Editing an antibody against a Bradyrhizobium DUF1971 domain-containing protein

The target: MNEQSELWQAIPPGLPADVVAYGRTPDFTPQTLPAAFKSAHTTKSGVWGLIRVLEGRLSYHLELPHEGSKLVSAGETAPIPPNIPHRVAFVEGGRFFVEFFKKRNP

The starting antibody Fv, numbered sequentially along each chain: VH: QVQLVQSGAEVKKPGSSVKVSCKASGGNFRRISISWVRQAPGQGLEWMGGIIIIIDDTNYAQKFQGRVTITADESTSTAYMELSSLRSEDTAVYYCARRYNFYGITALDVWGQGTTVTVSS VL: QSVLTQPPSVSEAPRQRVTISCSGSSSDIGDKFINWYQQLPGKAPKLLIYYNNKRPSGVSDRFSGSKSGTSASLAISGLQSEDEADYYCAAGDFFDIPLVFGGGTQLTVL

The predicted pose of the binder on its target:
């Protein structure tokens, strides 16, 4: 049975070409996932995230006004655009981290 | 192994500026952030601002916005903090400290020795 | 910005255990990661605890951290005279470099 198709109007297929990685979170598991990721929050202005799922499967949700969700399986990634409220939840246990990207200042 | 070495003590007049340097060695300068933290005599630690080196992005505490400028020179692995319009209450020890951005650490794990700035008439 | 509240001082006898608290709002602590710093007299601060309860290499397991709700704690067991110092909590996150320091706690070992 196929998962229902998600409509992601606010999620681009990848990161902009002109952003540079500047950091990452530690790996998170169901036991270590910060409260900030369990409820809606945004990145800082101009900051992109890249969810990298190492094990299991993660549910990634955009909040109003950009309602939608995406399932991210092990070995897959998903971009988090700047200034868009989002949250994450584990679906099949697992482990993931978030890489942070921003344009180098001119 | 990893070290931050700061410039020497300064004595300044009110209304002038001070620029403190912080040279990093033994690590990957582009993968760190440098914060500046000051401590007035008998007082606690106060975060002033910082810079994420690889993206050249600065952030300043609201209290210091407009008076502090933080820069970095990748070619010398050195960060700088300049505080202008000095007042007597700016008399403090000024520390630089680093955060290594690529291990998910939210903490300042290496500190400079501190630079004493005395502002007196 | 937010204020992290620590007791100004605590004291305890040698070989005993002491706890230093750090409290704030949901946005100051609940959603943040807590670090602890030790500052010996006349010295630069030294990192003791990061990510609420992790110790850097070289820090004794006599030091432990915890966080629950809007409160965090540093515990020091087996107190020694060389533990006399000022202790600061600080809150930060992974996205940004700002840190908020608590007011500090002076520990005396009686």
């Amino acid at each position: 049975m196929n998962e229902q198709s998600e409509l992601w109007q606010a999620i681009p297929p990848g990161l902009p070409a002109d952003v540079v990685a500047y950091g990452r979170t530690p790996d998170f598991t169901p036991q270590t996932l910060p409260a900030a990721f369990k409820s809606a929050h945004t990145t800082k202005s101009g900051v992109w995230g890249l969810i990298r799922v190492l094990e299991g499967r993660l549910s990634y949700h955009l909040e109003l006004p950009h309602e939608g969700s995406k399932l991210v399986s092990a070995g897959e990634t998903a971009p988090i655009p700047p200034n868009i409220p989002h949250r994450v939840a584990f679906v099949e246990g697992g482990r993931f981290f978030v890489e942070f990207f921003k344009k180098r200042n001119p | 192994q990893v070290q931050l070495v700061q410039s020497g003590a300064e004595v300044k007049k009110p209304g002038s500026s001070v620029k403190v340097s912080c040279k990093a060695s033994g690590g990957n300068f582009r993968r760190i952030s440098i914060s500046w933290v000051r401590q007035a005599p008998g007082q606690g630690l106060e975060w002033m601002g910082g810079i994420i080196i690889i993206i050249d992005d600065t952030n300043y505490a609201q209290k210091f916005q407009g008076r502090v400028t933080i820069t970095a020179d990748e070619s010398t692995s050195t960060a700088y903090m300049e505080l202008s319009s000095l007042r007597s209450e700016d008399t403090a020890v000024y520390y630089c400290a680093r955060r290594y951005n690529f291990y998910g650490i939210t903490a300042l794990d290496v500190w400079g020795q501190g630079t004493t700035v005395t502002v007196s008439s | 910005q937010s204020v992290l509240t620590q007791p100004p001082s605590v004291s305890e006898a040698p070989r005993q255990r002491v706890t230093i608290s750090c409290s704030g709002s949901s946005s100051d602590i609940g959603d943040k990661f807590i670090n602890w710093y030790q500052q010996l007299p006349g010295k630069a601060p030294k990192l003791l605890i990061y990510y609420n309860n992790k110790r850097p290499s070289g820090v004794s397991d006599r030091f432990s951290g915890s966080k629950s709700g809007t409160s965090a704690s540093l515990a020091i067991s087996g107190l020694q005279s060389e533990d006399e110092a000022d202790y600061y909590c600080a809150a930060g996150d992974f996205f940004d470099i700002p840190l908020v320091f608590g007011g500090g706690t002076q520990l005396t070992v009686l």

All structures and outcomes here come from computer prediction, and none is measured.

How does the variant with heavy-chain I53Y and I54V fare against the starting baseline? It is predicted to fare worse. Y53 gains a backbone hydrogen bond to target R104, but the shorter V54 loses target V20 while keeping Y22. Heavy-chain I55 and E74 also lose their packing and salt bridge, respectively, with R104, which may outweigh the new bond.

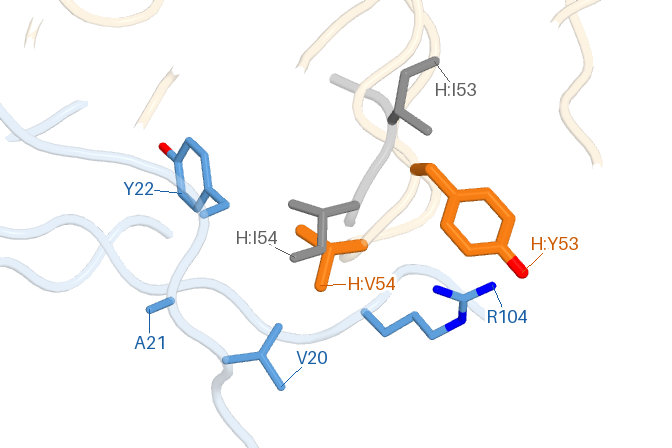
Heavy-chain I53Y and I54V near target V20, Y22 and R104, with old side chains gray, new ones orange and target residues blue. These views use one predicted model apiece and draw its polar contacts as dashes; the discussion ignores those that don't recur across predictions.

Would heavy-chain I55T with G104K give a better binder? No, a worse one is predicted. In CDR-H2, the smaller, polar T55 keeps target Y22 and K102 but no longer packs against R104. In CDR-H3, K104 trades glycine's backbone hydrogen bond with target R24 for contact with P26. Either edit could be responsible.

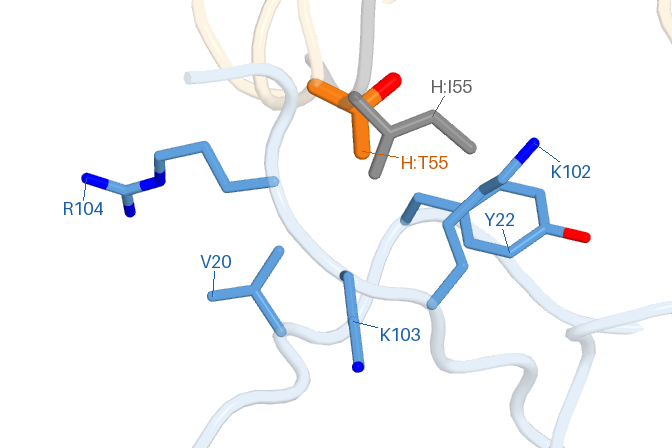
Heavy-chain I55T beside target Y22, K102 and R104.

Does heavy-chain I55F weaken binding? Yes, greatly, in the prediction. Isoleucine nestles among target Y22, K102 and R104 and makes a backbone hydrogen bond with N105. With phenylalanine, no reliable bound arrangement emerges, suggesting that the ring is too bulky for this space.

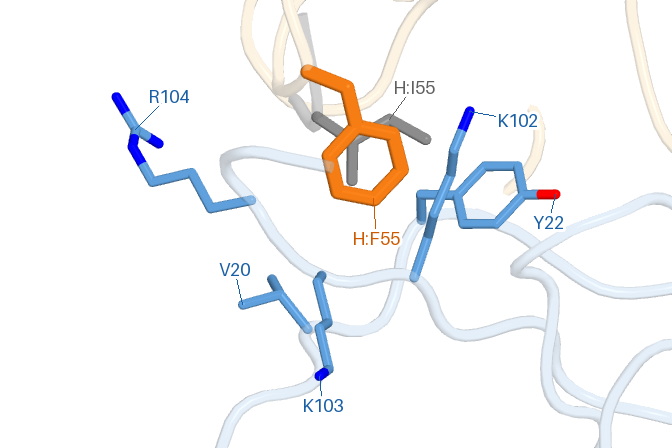
Heavy-chain I55F beside target Y22, K102 and R104.

With heavy-chain I54V and I55V, does the binder become less sticky? No, it is predicted to be about equally sticky. V54 again gives up target V20, but V55 preserves isoleucine's contacts, and heavy-chain D57 gains a hydrogen bond to target N105. Small, branched hydrocarbons seem to suit both positions, though the tie brings no change of baseline.

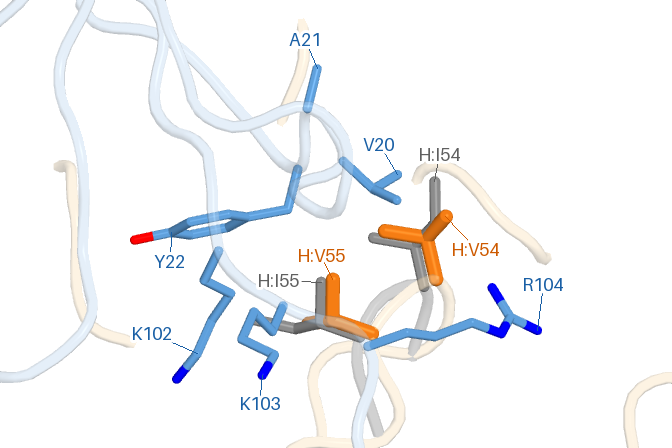
Heavy-chain I54V and I55V near target V20, Y22, K102 and R104.

Which way does affinity move with light-chain Y51F? It is predicted to stay roughly put. Without its hydroxyl, this CDR-L2 ring still rests on target P26 and also reaches F28, to no evident benefit.

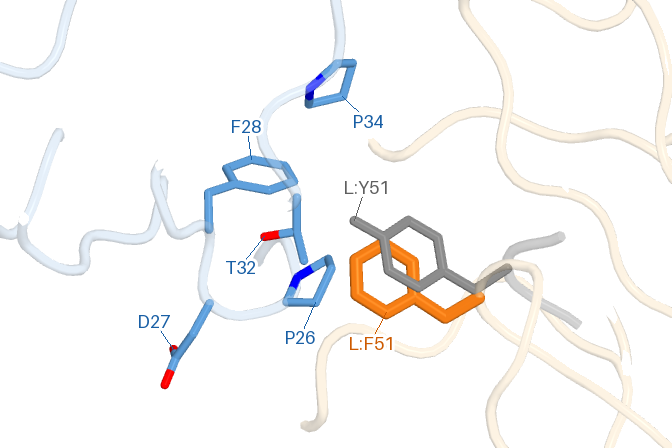
Light-chain Y51F near target P26 and F28.

What should we expect from heavy-chain I52Y with I55Y? Binding is expected to diminish sharply. Both isoleucines lie against target Y22, and with two tyrosines the complex cannot be placed with confidence. Crowding at 55 would echo the phenylalanine result, although the edit at 52 may contribute.

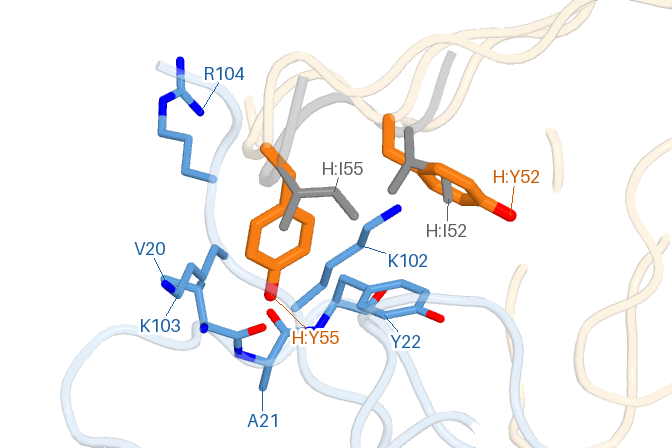
Heavy-chain I52Y and I55Y laid onto the earlier design's pose, near target Y22, K102 and R104.

How does light-chain D31I compare with the baseline? It is predicted to fare about equally. Either side chain only grazes target A36, so this CDR-L1 position probably matters little. Light-chain F33 loses contact with target P34 without apparent cost.

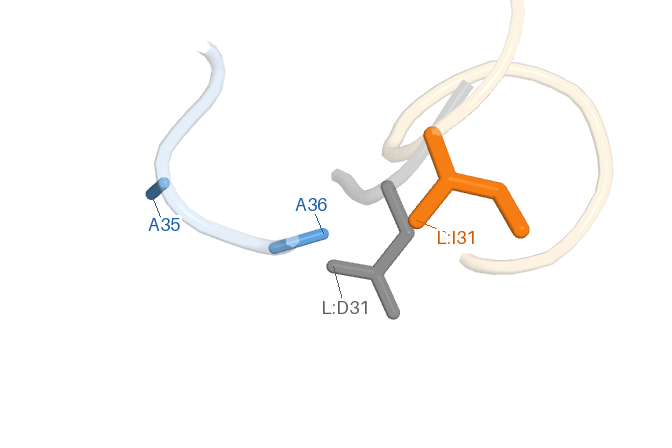
Light-chain D31I near target A35 and A36.

Would heavy-chain I52M be a better binder to order? No, it is predicted to be worse. Methionine still meets target Y22, but heavy-chain F102 slips off target G23. A flexible, unbranched side chain may support this patch less well than isoleucine does.

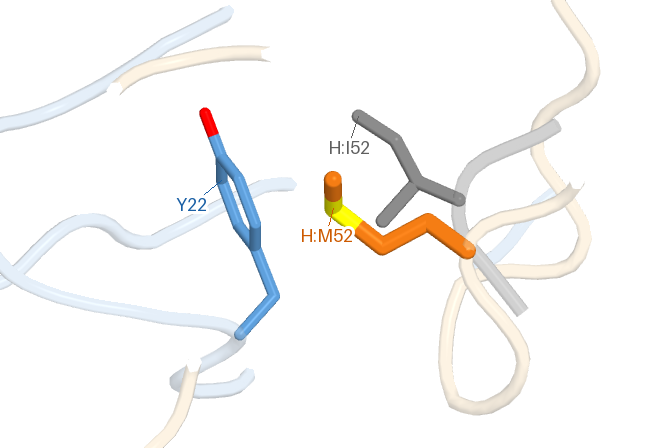
Heavy-chain I52M beside target Y22.

Does heavy-chain G104Y with light-chain Y51M weaken binding? No, predicted binding looks much the same. M51 retains the packing on target P26, while Y104 loses glycine's backbone bond with target R24 and finds no lasting replacement. That bond therefore appears dispensable, at least in this pairing.

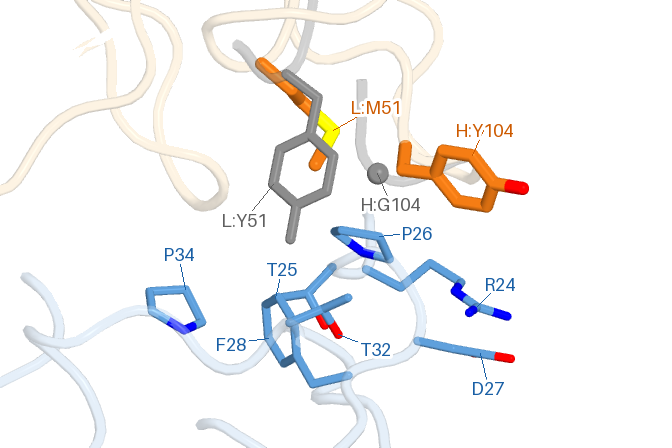
Light-chain Y51M and heavy-chain G104Y near target R24, P26 and F28.

Is the binder less sticky with heavy-chain N101S and light-chain Y51S? No, it is modelled as about equally sticky. S101 keeps the backbone bond with target R24 but loses asparagine's hydrogen bond to the Y22 backbone. S51 leaves target P26, and heavy-chain F102 leaves G23. The contacts do not explain why these losses cost so little.

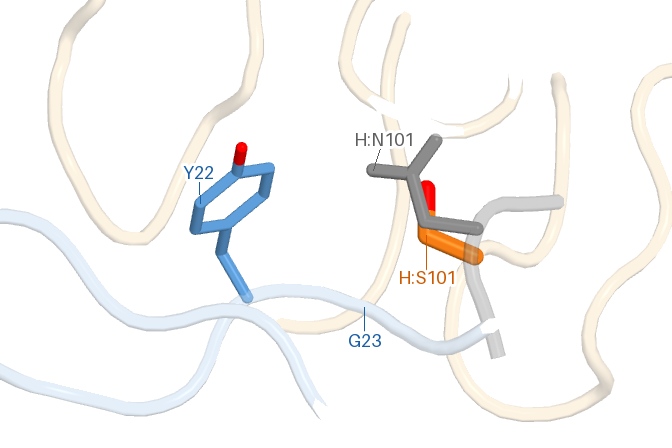
Heavy-chain N101S near target Y22 and G23.

In which direction does heavy-chain Y103D move affinity? Upward, according to the prediction. The CDR-H3 tyrosine has no stable contact, whereas aspartate just brushes target R24, whose positive charge may favor it even without a salt bridge. Heavy-chain T106 now packs on target P26 and light-chain Y51 on F28, so the benefit could also be indirect. This variant becomes the baseline.

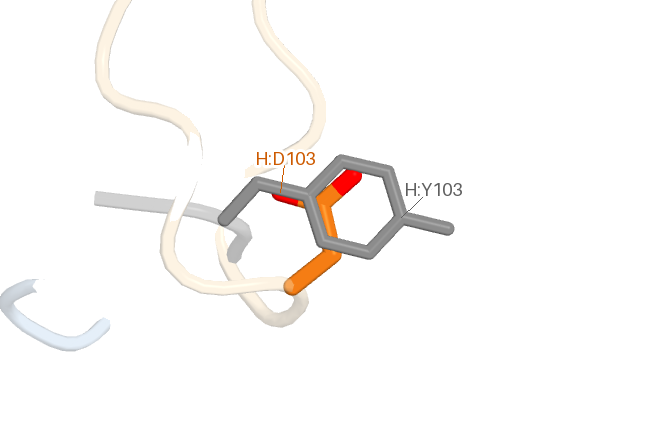
Heavy-chain Y103D, with no target residue close enough to draw.

What is the expected effect of light-chain F95D with P98V, both in CDR-L3? They are expected to enhance binding. D95 keeps phenylalanine's backbone bond to target Y22 and its packing on K44 and F100, then adds a salt bridge with K44 and a hydrogen bond to that lysine's backbone. Position 98 has no persistent contact before or after, and heavy-chain T106 lets go of target P26. Charge pairing is a plausible cause, but the edits are not tested separately. Both join the baseline.

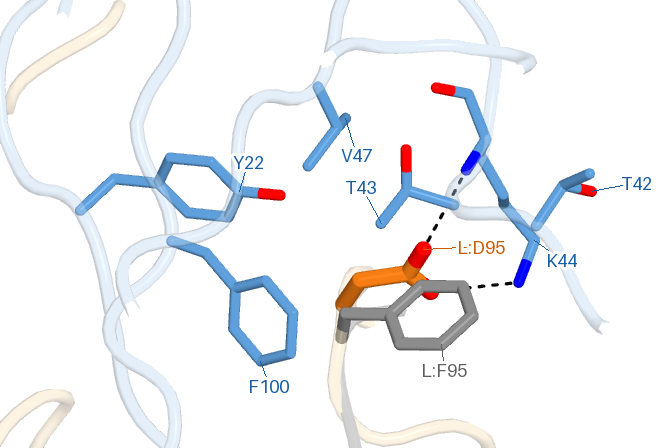
Light-chain F95D near target Y22, K44 and F100.

How does heavy-chain I32A with G104A fare against this baseline? It is predicted to fare worse. Neither residue at 32 holds the target, and alanine at 104 loses glycine's faint touch on target R24, T25 and P26. Heavy-chain I53 gains a backbone bond to target R104 and heavy-chain D103 packs on R24, but heavy-chain N101 loses its hold on both Y22 and R24. A shift in loop shape from either edit might account for this.

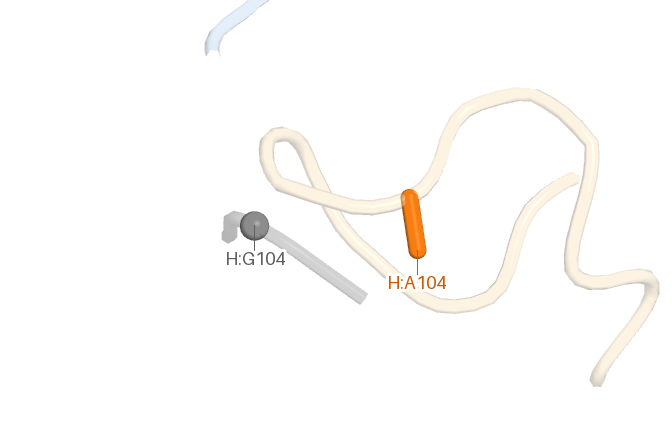
Heavy-chain G104A, with the old binder laid onto the new pose and no target residue close enough to draw.

Would heavy-chain I54F with D103H make a better binder? No, the prediction is for a far worse one. F54 leaves target Y22 to pack on V20 and R104, while H103 gives up the negative charge and the light touch on target R24. Heavy-chain N101 stops packing on Y22, and light-chain Y51 loses target F28 and a hydrogen bond to the T32 backbone, although light-chain F33 regains P34. Added bulk and lost charge are both possible causes.

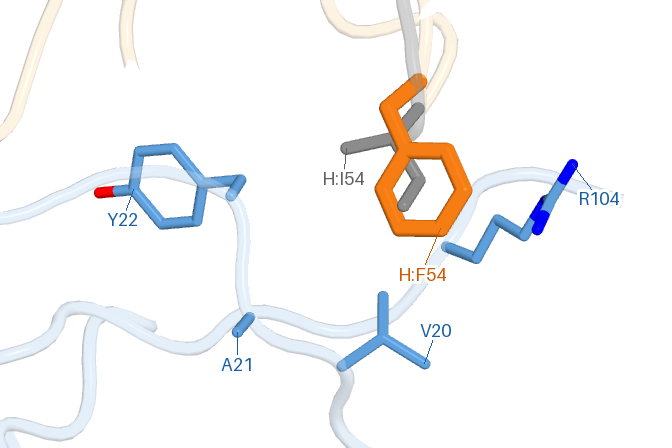
Heavy-chain I54F near target V20, Y22 and R104.

Does heavy-chain I54V with A107P weaken binding? Yes, it is predicted to. V54 keeps isoleucine's contacts with target Y22 and R104, and neither residue at 107 engages the target. Yet heavy-chain N101 loses its packing on Y22, light-chain Y51 its bond to target T32, and light-chain F94 its contact with target F37. Since I54V is tolerated alongside I55V, distortion of CDR-H3 by proline is a reasonable but unproven explanation.

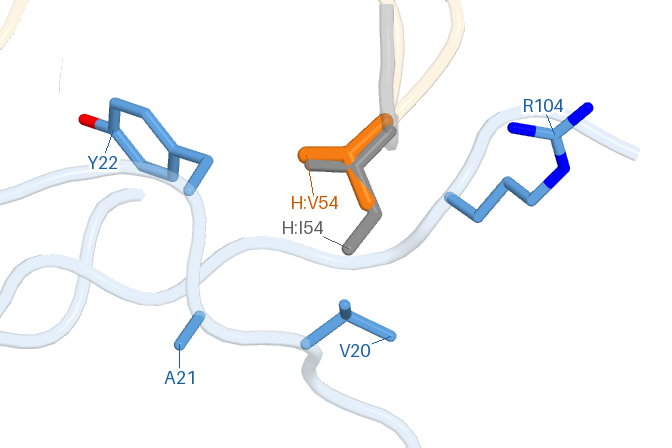
Heavy-chain I54V near target V20, Y22 and R104.

The best design carries heavy-chain Y103D and light-chain F95D and P98V. It has a confidently modelled interface and is predicted to bind far better than the start.

Its sequence: VH: QVQLVQSGAEVKKPGSSVKVSCKASGGNFRRISISWVRQAPGQGLEWMGGIIIIIDDTNYAQKFQGRVTITADESTSTAYMELSSLRSEDTAVYYCARRYNFDGITALDVWGQGTTVTVSS VL: QSVLTQPPSVSEAPRQRVTISCSGSSSDIGDKFINWYQQLPGKAPKLLIYYNNKRPSGVSDRFSGSKSGTSASLAISGLQSEDEADYYCAAGDFDDIVLVFGGGTQLTVL

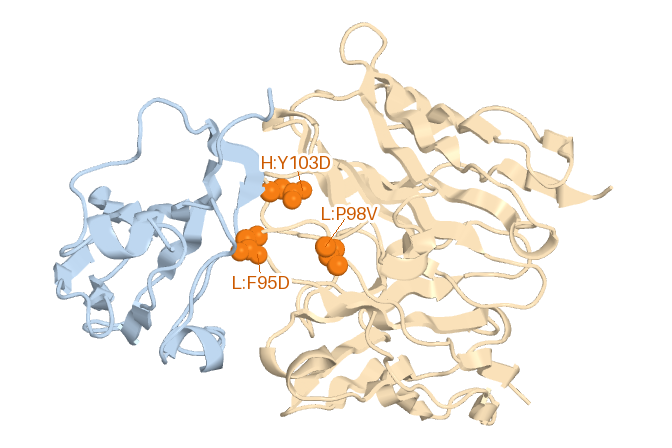
The final complex, with the target pale blue, the binder pale orange and the changed side chains as orange spheres.

What, then, does this target want? The predictions favor compact, branched hydrophobic side chains at heavy-chain 52, 54 and 55 around target Y22, with isoleucine at 52 and isoleucine or valine at the other two. Heavy-chain N101 and F102 line the target stretch from A21 to R24, and aromatic light-chain F94 covers target T25, P26, F28, F37 and F100. Light-chain 51 tolerates varied side chains in the starting design.

Around this core, the favored design sets acids near the target's basic residues: light-chain D93, D95 and D96 at K44, heavy-chain D57 at K102, heavy-chain E74 at R104 and, more loosely, heavy-chain D103 near R24. The predictions argue against aromatic bulk at heavy-chain 55 and methionine at heavy-chain 52. Less certainly, because the evidence comes from paired edits, they also discourage rings at heavy-chain 52 to 54, threonine at 55, and changes that may reshape CDR-H3, such as proline at 107.